# Design review: a helical minibinder against a cyanobacterial DUF1257 protein

Target, a DUF1257 domain-containing protein from Cyanobacteriota: MSHLSILPTAYTRADLLETALQHEGFDVAKSAVMAPFNGKSHLVDLLANLPDGSPSLGWGLGSDGVITMVGDLQRLARHQSLEARLQRVARRYALLAALESMDCFGSSATMIIESF

Starting binder, 94 residues: DEEDEVFDKREKDFKKDFKEDKDEDNKIAKKILDKYAEFVKEFEDNPGDIKEYKMFKKKLGNAIEIYKDSKKETKRIKKVLKKQRKKQKKRDKK

Predicted structure:
Amino acid sequence: MSHLSILPTAYTRADLLETALQHEGFDVAKSAVMAPFNGKSHLVDLLANLPDGSPSLGWGLGSDGVITMVGDLQRLARHQSLEARLQRVARRYALLAALESMDCFGSSATMIIESF
Amino acid sequence: DEEDEVFDKREKDFKKDFKEDKDEDNKIAKKILDKYAEFVKEFEDNPGDIKEYKMFKKKLGNAIEIYKDSKKETKRIKKVLKKQRKKQKKRDKK
Repeated sequence: MSHLSILPTAYTRADLLETALQHEGFDVAKSAVMAPFNGKSHLVDLLANLPDGSPSLGWGLGSDGVITMVGDLQRLARHQSLEARLQRVARRYALLAALESMDCFGSSATMIIESF
Repeated sequence: DEEDEVFDKREKDFKKDFKEDKDEDNKIAKKILDKYAEFVKEFEDNPGDIKEYKMFKKKLGNAIEIYKDSKKETKRIKKVLKKQRKKQKKRDKK
């Protein structure tokens, strides 16, 4: 019936993704296992759940440093509110990454600026 | 000059994206712009040469480009789910 698909994403920072997921109401567990019904288990770096019975979503860091999403596409396609929430996660992640790029000038920013 | 015009347009476009969204995303976007203003004020208080100022402008520009990468991820999600919905409609009708 259902199976887990593994999809590439544009994410590279699991910590920022975790924060963005939490901001959008997900309960996030780290270093968790996703087990499809009658299928192979997948080790994921982040496992996200909503309390409303929506399907679980997972993310794992690939060997190339790019994060992949693990999920049941059939169930995700049926949950339009989950899709909208994932779009907000992507926007939040991008804003957090942009903000952090400005913060890299914190305690060490003066030394970095002067080396330019 | 041309670099200043490109930067001004990029900043204006970024601000426009958040005018109609008064939620937590607007607060984060404001923090990004405030960080740039802090860099500008730091330069005004302790003037360096113009190259340092241009590097600050590049940093804001780079942050805005990082934000624009969100459109790539939302496009990927939309495309994948649109394709999946088409498959499900065909399967359901057969």

The site runs along the target helix that carries Q87, R91, A94, L95, A98 and M102, and extends to target residues L7–Y11 and L73–A77. Binder helices 1 and 2 meet the region around target L95, while the long helix 3 reaches from target F105 to Q74.

All structures and binding outcomes here are computed, reflecting how a structure predictor rates each interface rather than any measurement. Each variant is built on and compared with the reference, the best design so far, which is initially the starting binder.

## 1. F18Q/I28L/R76K

Predicted affinity is lower. Binder F18 lies against target L95, whereas Q18 only grazes target Q87. Of the contacts binder I28 makes with target R92, L95 and L99, leucine keeps just L95. Binder K76 lacks the arginine's hydrogen bond to the target T9 backbone. The binder also repositions, and no single loss can be blamed.

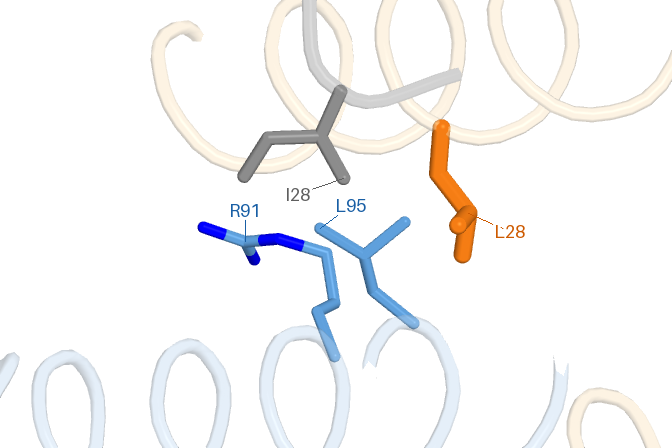
I28L near target R91 and L95, with the old binder overlaid on the new pose; old side chains are gray, new ones orange and target residues blue. Throughout, dashed lines are the polar contacts of just the one model drawn; some don't hold up in repeat predictions, and the text doesn't count them.

## 2. F14V/F39Y/L60V

The modelled interface deteriorates. As the binder settles differently, its residue 39 trades target M102 for F105 and I112, while position 60 stays marginal. Binder V14 has no lasting contact and F18 also leaves target L95. Losing both rings from that leucine is a plausible cost.

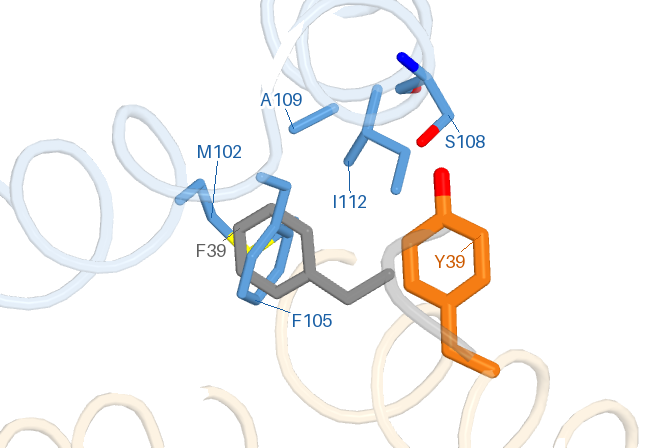
F39Y with target M102, F105, S108, A109 and I112, the old binder overlaid on the new pose.

## 3. M55K/D92I

Predicted affinity is essentially unchanged, and the starting binder remains the reference. Neither helix 3 position engages the target consistently before or after, which probably explains the tolerance. Elsewhere, binder K35 gains target L99, and binder K22 meets the like-charged target R88.

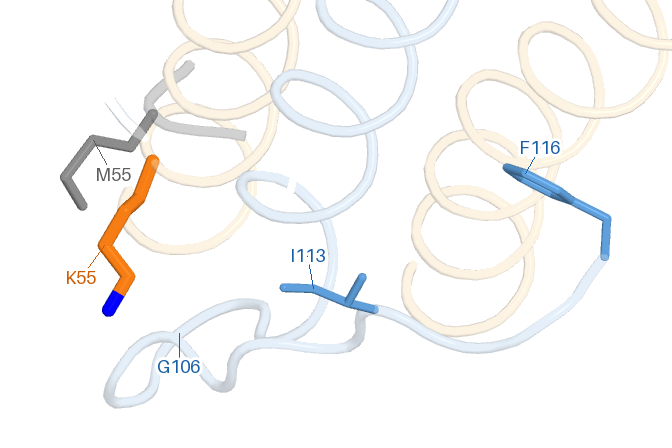
M55K with target G106, I113 and F116.

## 4. F14I/Y67K/R76E

The modelled interface deteriorates severely, leaving no reliable placement for the binder. In the reference, binder F14 touches target L95, Y67 covers target A94 and L95, and R76 bonds to the target T9 backbone. Lysine brings charge to a nonpolar patch and glutamate cannot donate that hydrogen bond, so several causes are possible.

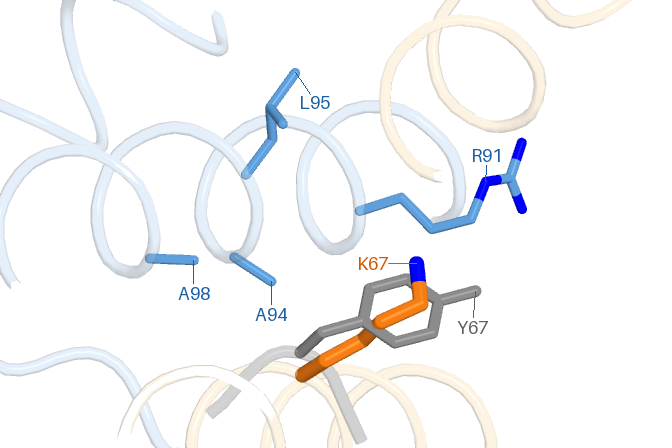
Y67K with target R91, A94, L95 and A98.

## 5. I32K/I66P

This pair lowers predicted affinity. Binder K32 keeps target L99 and forms a salt bridge with target D103, but gives up the isoleucine's contact with A98. Binder P66 still touches target A97, though proline tends to distort a helix. The binder moves, gaining contacts around target F105 and losing others at R91, L95 and A98.

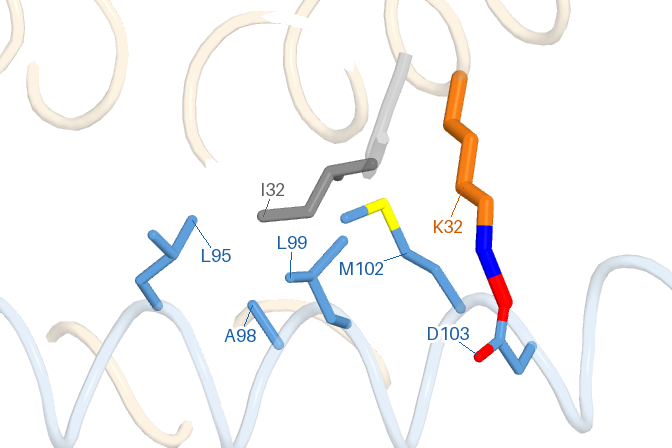
I32K with target L95, A98, L99, M102 and D103.

## 6. F39V/I66M

Again the modelled interface deteriorates. Binder M66 touches target A97 as isoleucine does, but V39 loses the phenylalanine's contact with target M102. Binder L60 replaces A63 against that methionine. The shorter reach of valine is the likelier cause, although it is not tested alone.

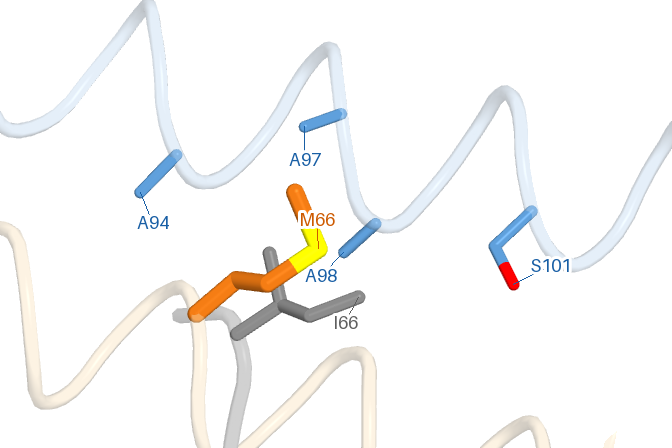
I66M with target A94, A97, A98 and S101.

## 7. I28L/R76P

Predicted affinity comes out lower. This time binder L28 retains target R92, L95 and L99. Binder P76 merely brushes target P8, without the arginine's bond to the T9 backbone. That loss, or proline strain in helix 3, may outweigh new contacts with target M69, Q80 and M102.

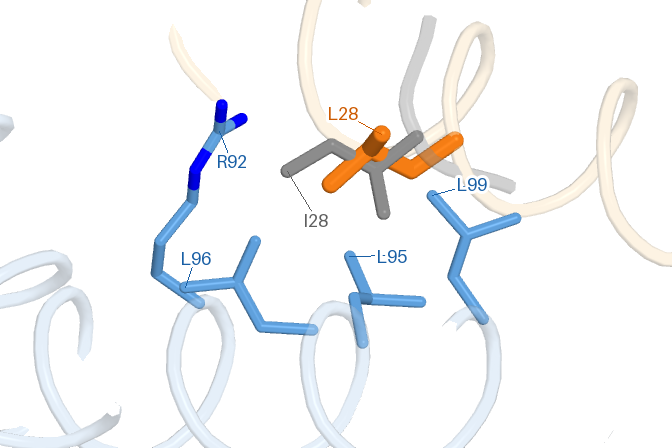
I28L with target R92, L95, L96 and L99.

## 8. Y67K/S70E

Predicted affinity is much lower, and the complex cannot be modelled with confidence. Binder Y67 and S70 both rest on target A94 in the reference, with the tyrosine also reaching L95. Placing charges against this nonpolar surface is probably costly. Y67K is shared with variant 4, which makes it a suspect without isolating it.

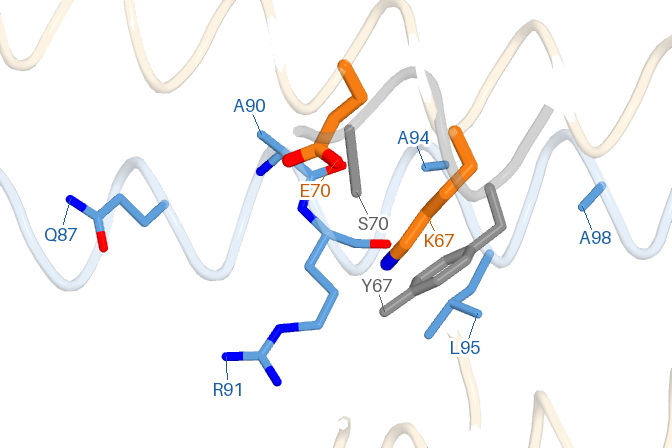
S70E and Y67K with target Q87, A90, R91, A94, L95 and A98.

## 9. T74I/D92I/K93T

The modelled interface improves, and all three substitutions enter the new reference. Binder I74 keeps the threonine's contact with target Q87 and adds A90, a small nonpolar residue suited to a hydrocarbon partner. Binder positions 92 and 93 remain off the interface, so T74I is the likeliest contributor, though not a proven one. Binder I32, K35 and K78 also gain target M102, L99 and Q87, respectively.

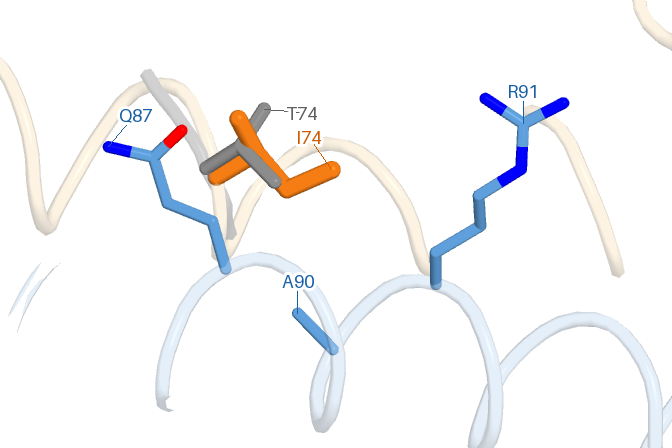
T74I with target Q87, A90 and R91.

## 10. Y67L/L81F

Against the updated reference, predicted affinity is lower. Binder residue 67 moves from target L95 to A94 and A98. Binder F81 keeps target L76, A77 and E83 and adds L86. Helix 1, however, loses ground: F14 leaves target L95, and D17 and F18 lose a backbone hydrogen bond and a side-chain contact with target R91.

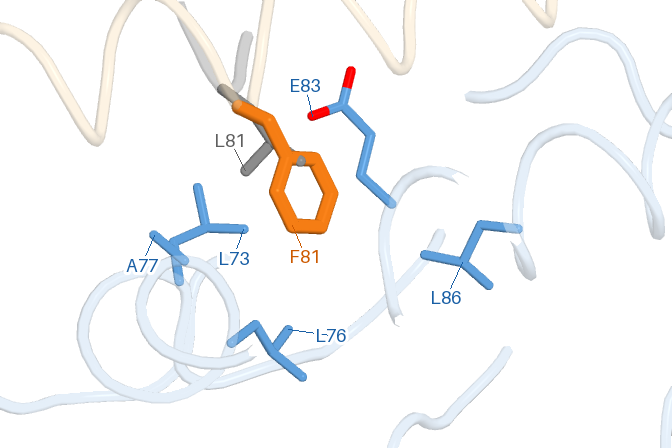
L81F with target L73, L76, A77, E83 and L86.

## 11. K15F/I32L/Y67L

The modelled interface deteriorates sharply. Binder position 15 stays clear of the target. Binder L32 holds only target L99, where isoleucine also reaches A98 and M102. Binder L67 again swaps target L95 for A94 and A98, with the same helix 1 losses. Thinner packing at position 32 may deepen the decline, though K15F could contribute too.

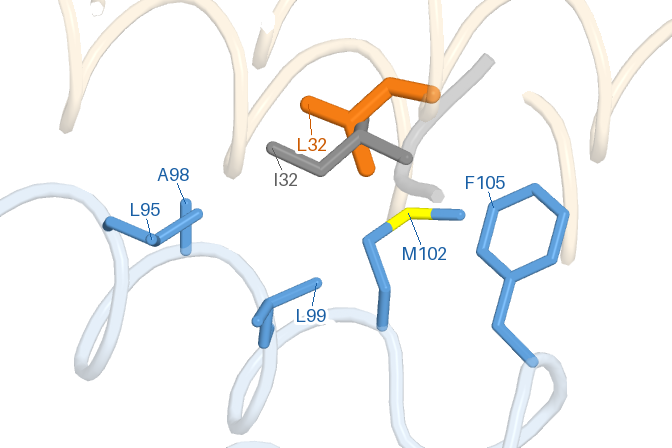
I32L with target L95, A98, L99, M102 and F105.

## 12. Y67L/L81F/K94Q

Predicted affinity is lower, as in variant 10. Binder L67 and F81 repeat their contacts from that variant, and the terminal residue 94 stays unengaged. Binder F14 again loses target L95, and D17 its bond to target R91. These losses accompany every Y67L variant, suggesting that the tyrosine helps seat helix 1 in this pose.

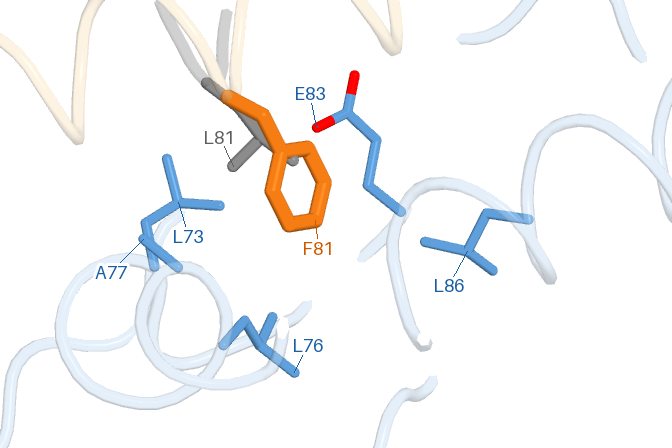
L81F with target L73, L76, A77, E83 and L86.

## 13. D21E/I74L

Here the modelled interface deteriorates. The longer binder E21 turns a glancing contact with target R91 into a salt bridge, and binder L74 keeps target Q87 and A90. Binder Q88 gains a hydrogen bond to the target Q74 backbone, while binder I66 loses target A98. These contacts do not readily explain the decline.

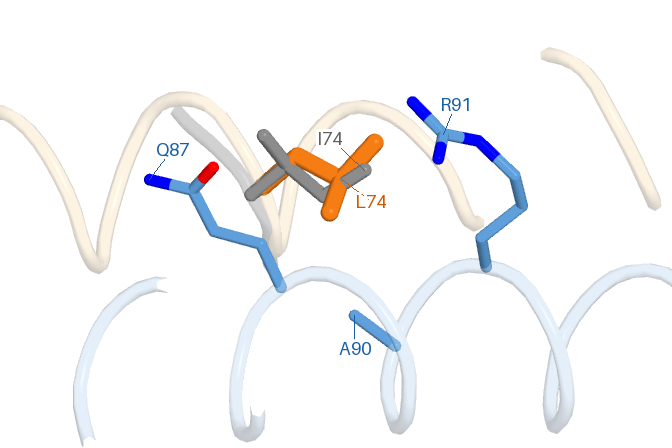
I74L with target Q87, A90 and R91.

## 14. F18Q/S70R

The result is lower predicted affinity. Binder Q18 abandons the ring's contacts with target R91 and L95. Binder R70 leaves the serine's partner, target A94, and lies against target R91, where like charges probably repel. Binder F14 also loses target L95, and binder D25 its salt bridge with target R92.

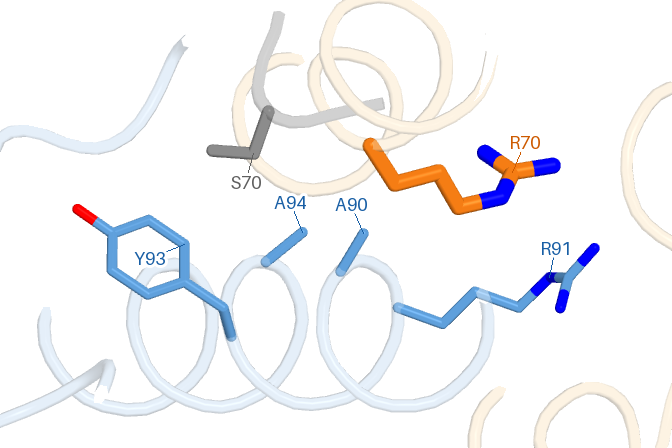
S70R with target A90, R91, Y93 and A94.

## 15. F14E/S70Q/Q88M

Predicted affinity is far lower. Binder Q70 adds target A90 to A94, and binder M88 makes firmer contact with target Q74 and R78. But the binder shifts: E14 only skims target S81, in place of L95, and F18 loses target R91 and L95. A carboxylate replacing a ring beside a hydrophobic patch may be the main cost.

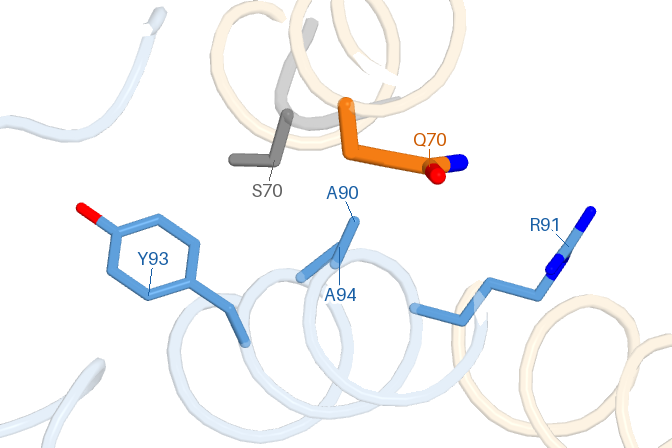
S70Q with target A90, R91, Y93 and A94.

## 16. K22F/I28L/R91P

The modelled interface deteriorates by a wide margin. Binder position 22 remains unengaged, and binder L28 exchanges target L96 for R92 while keeping L95 and L99. Binder P91 loses the arginine's faint contact with target Q74. Binder F14 and F18 both leave target L95, which may matter most, but the local changes do not reveal why they leave.

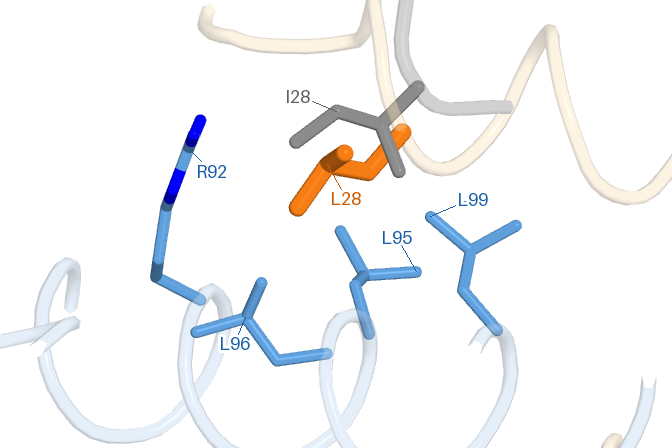
I28L with target R92, L95, L96 and L99.

## 17. E24S/D25A

Predicted affinity is higher, and both substitutions are carried into the reference. Binder S24 drops a marginal contact with target R92. Binder A25 gives up the aspartate's salt bridges with target R91 and R92 and nestles against R91 and L95.

The binder reseats, bringing its N26, A29 and L33 onto target R91, L95 and A98, respectively. Binder F14 moves from target L95 to L99 and I113. Smaller, uncharged side chains may let helix 2 fit more closely, although the two substitutions cannot be separated.

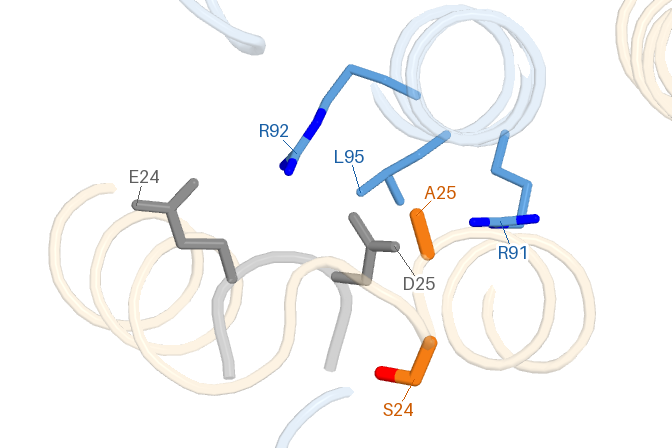
D25A and E24S with target R91, R92 and L95.

## 18. F14V/E73R

Predicted affinity is drastically lower, with no dependable binding mode. In the reference, binder F14 covers target L99 and I113, while binder E73 touches target T9, Y11 and A90 and hydrogen-bonds to the A10 backbone. Valine has less reach, and arginine reverses the charge and cannot accept a hydrogen bond as glutamate does. Either could be responsible.

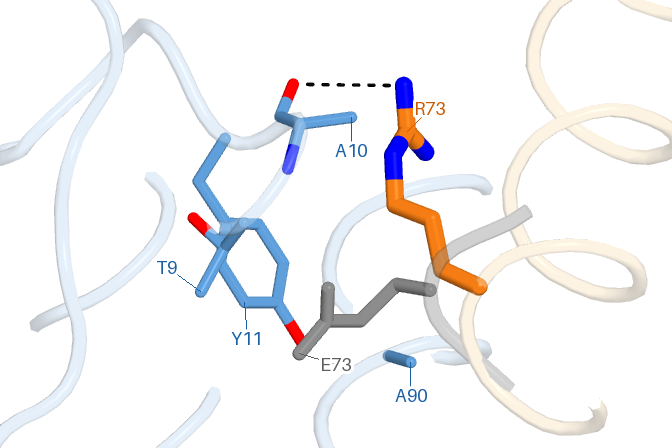
E73R with target T9, A10, Y11 and A90.

## The final design

The best design is variant 17, which carries E24S/D25A/T74I/D92I/K93T. Its interface is confidently modelled and its predicted affinity is far higher than the starting binder's.

Final sequence: DEEDEVFDKREKDFKKDFKEDKDSANKIAKKILDKYAEFVKEFEDNPGDIKEYKMFKKKLGNAIEIYKDSKKEIKRIKKVLKKQRKKQKKRITK

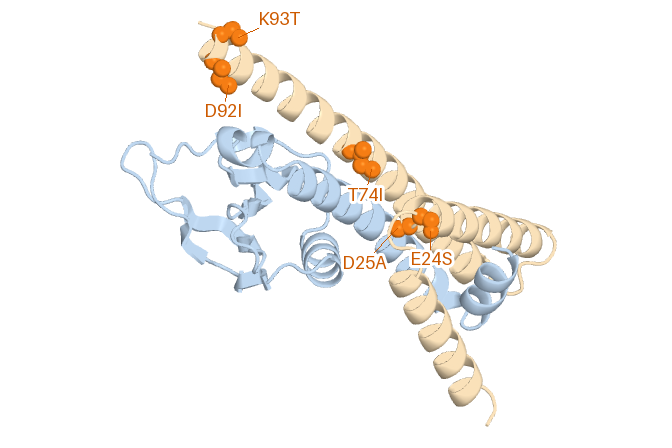
The whole final complex, with the target pale blue, the binder pale orange and side chains that differ from the start as orange spheres.

## What this target wants

The predictions favor nonpolar coverage of the target helix from A90 to F105. That means aromatics at binder 14 and 18 over target L95, L99 and I113, isoleucines at binder 28 and 32, and small residues at binder 25 and 29 against target L95. Binder Y36, F39 and F56 surround target F105.

Along helix 3, the favored design has isoleucine at binder 74 against target Q87 and A90, with V80 and L81 covering target L7, L73 and L76. Its polar anchors include binder E73, R76 and R85, bonded to the target backbone at A10, P8 and A77, respectively. Binder Y67 and the small S70 seem worth keeping, although neither is a main contact in the final pose.

The predictions disfavor variants that remove the helix 1 rings, put charge at binder 67 or 70, introduce helical prolines or replace interface isoleucines with leucine. New salt bridges do not ensure a gain, and those from binder D25 to target R91 and R92 appear dispensable. Because every variant combines substitutions, each single-position preference remains an inference.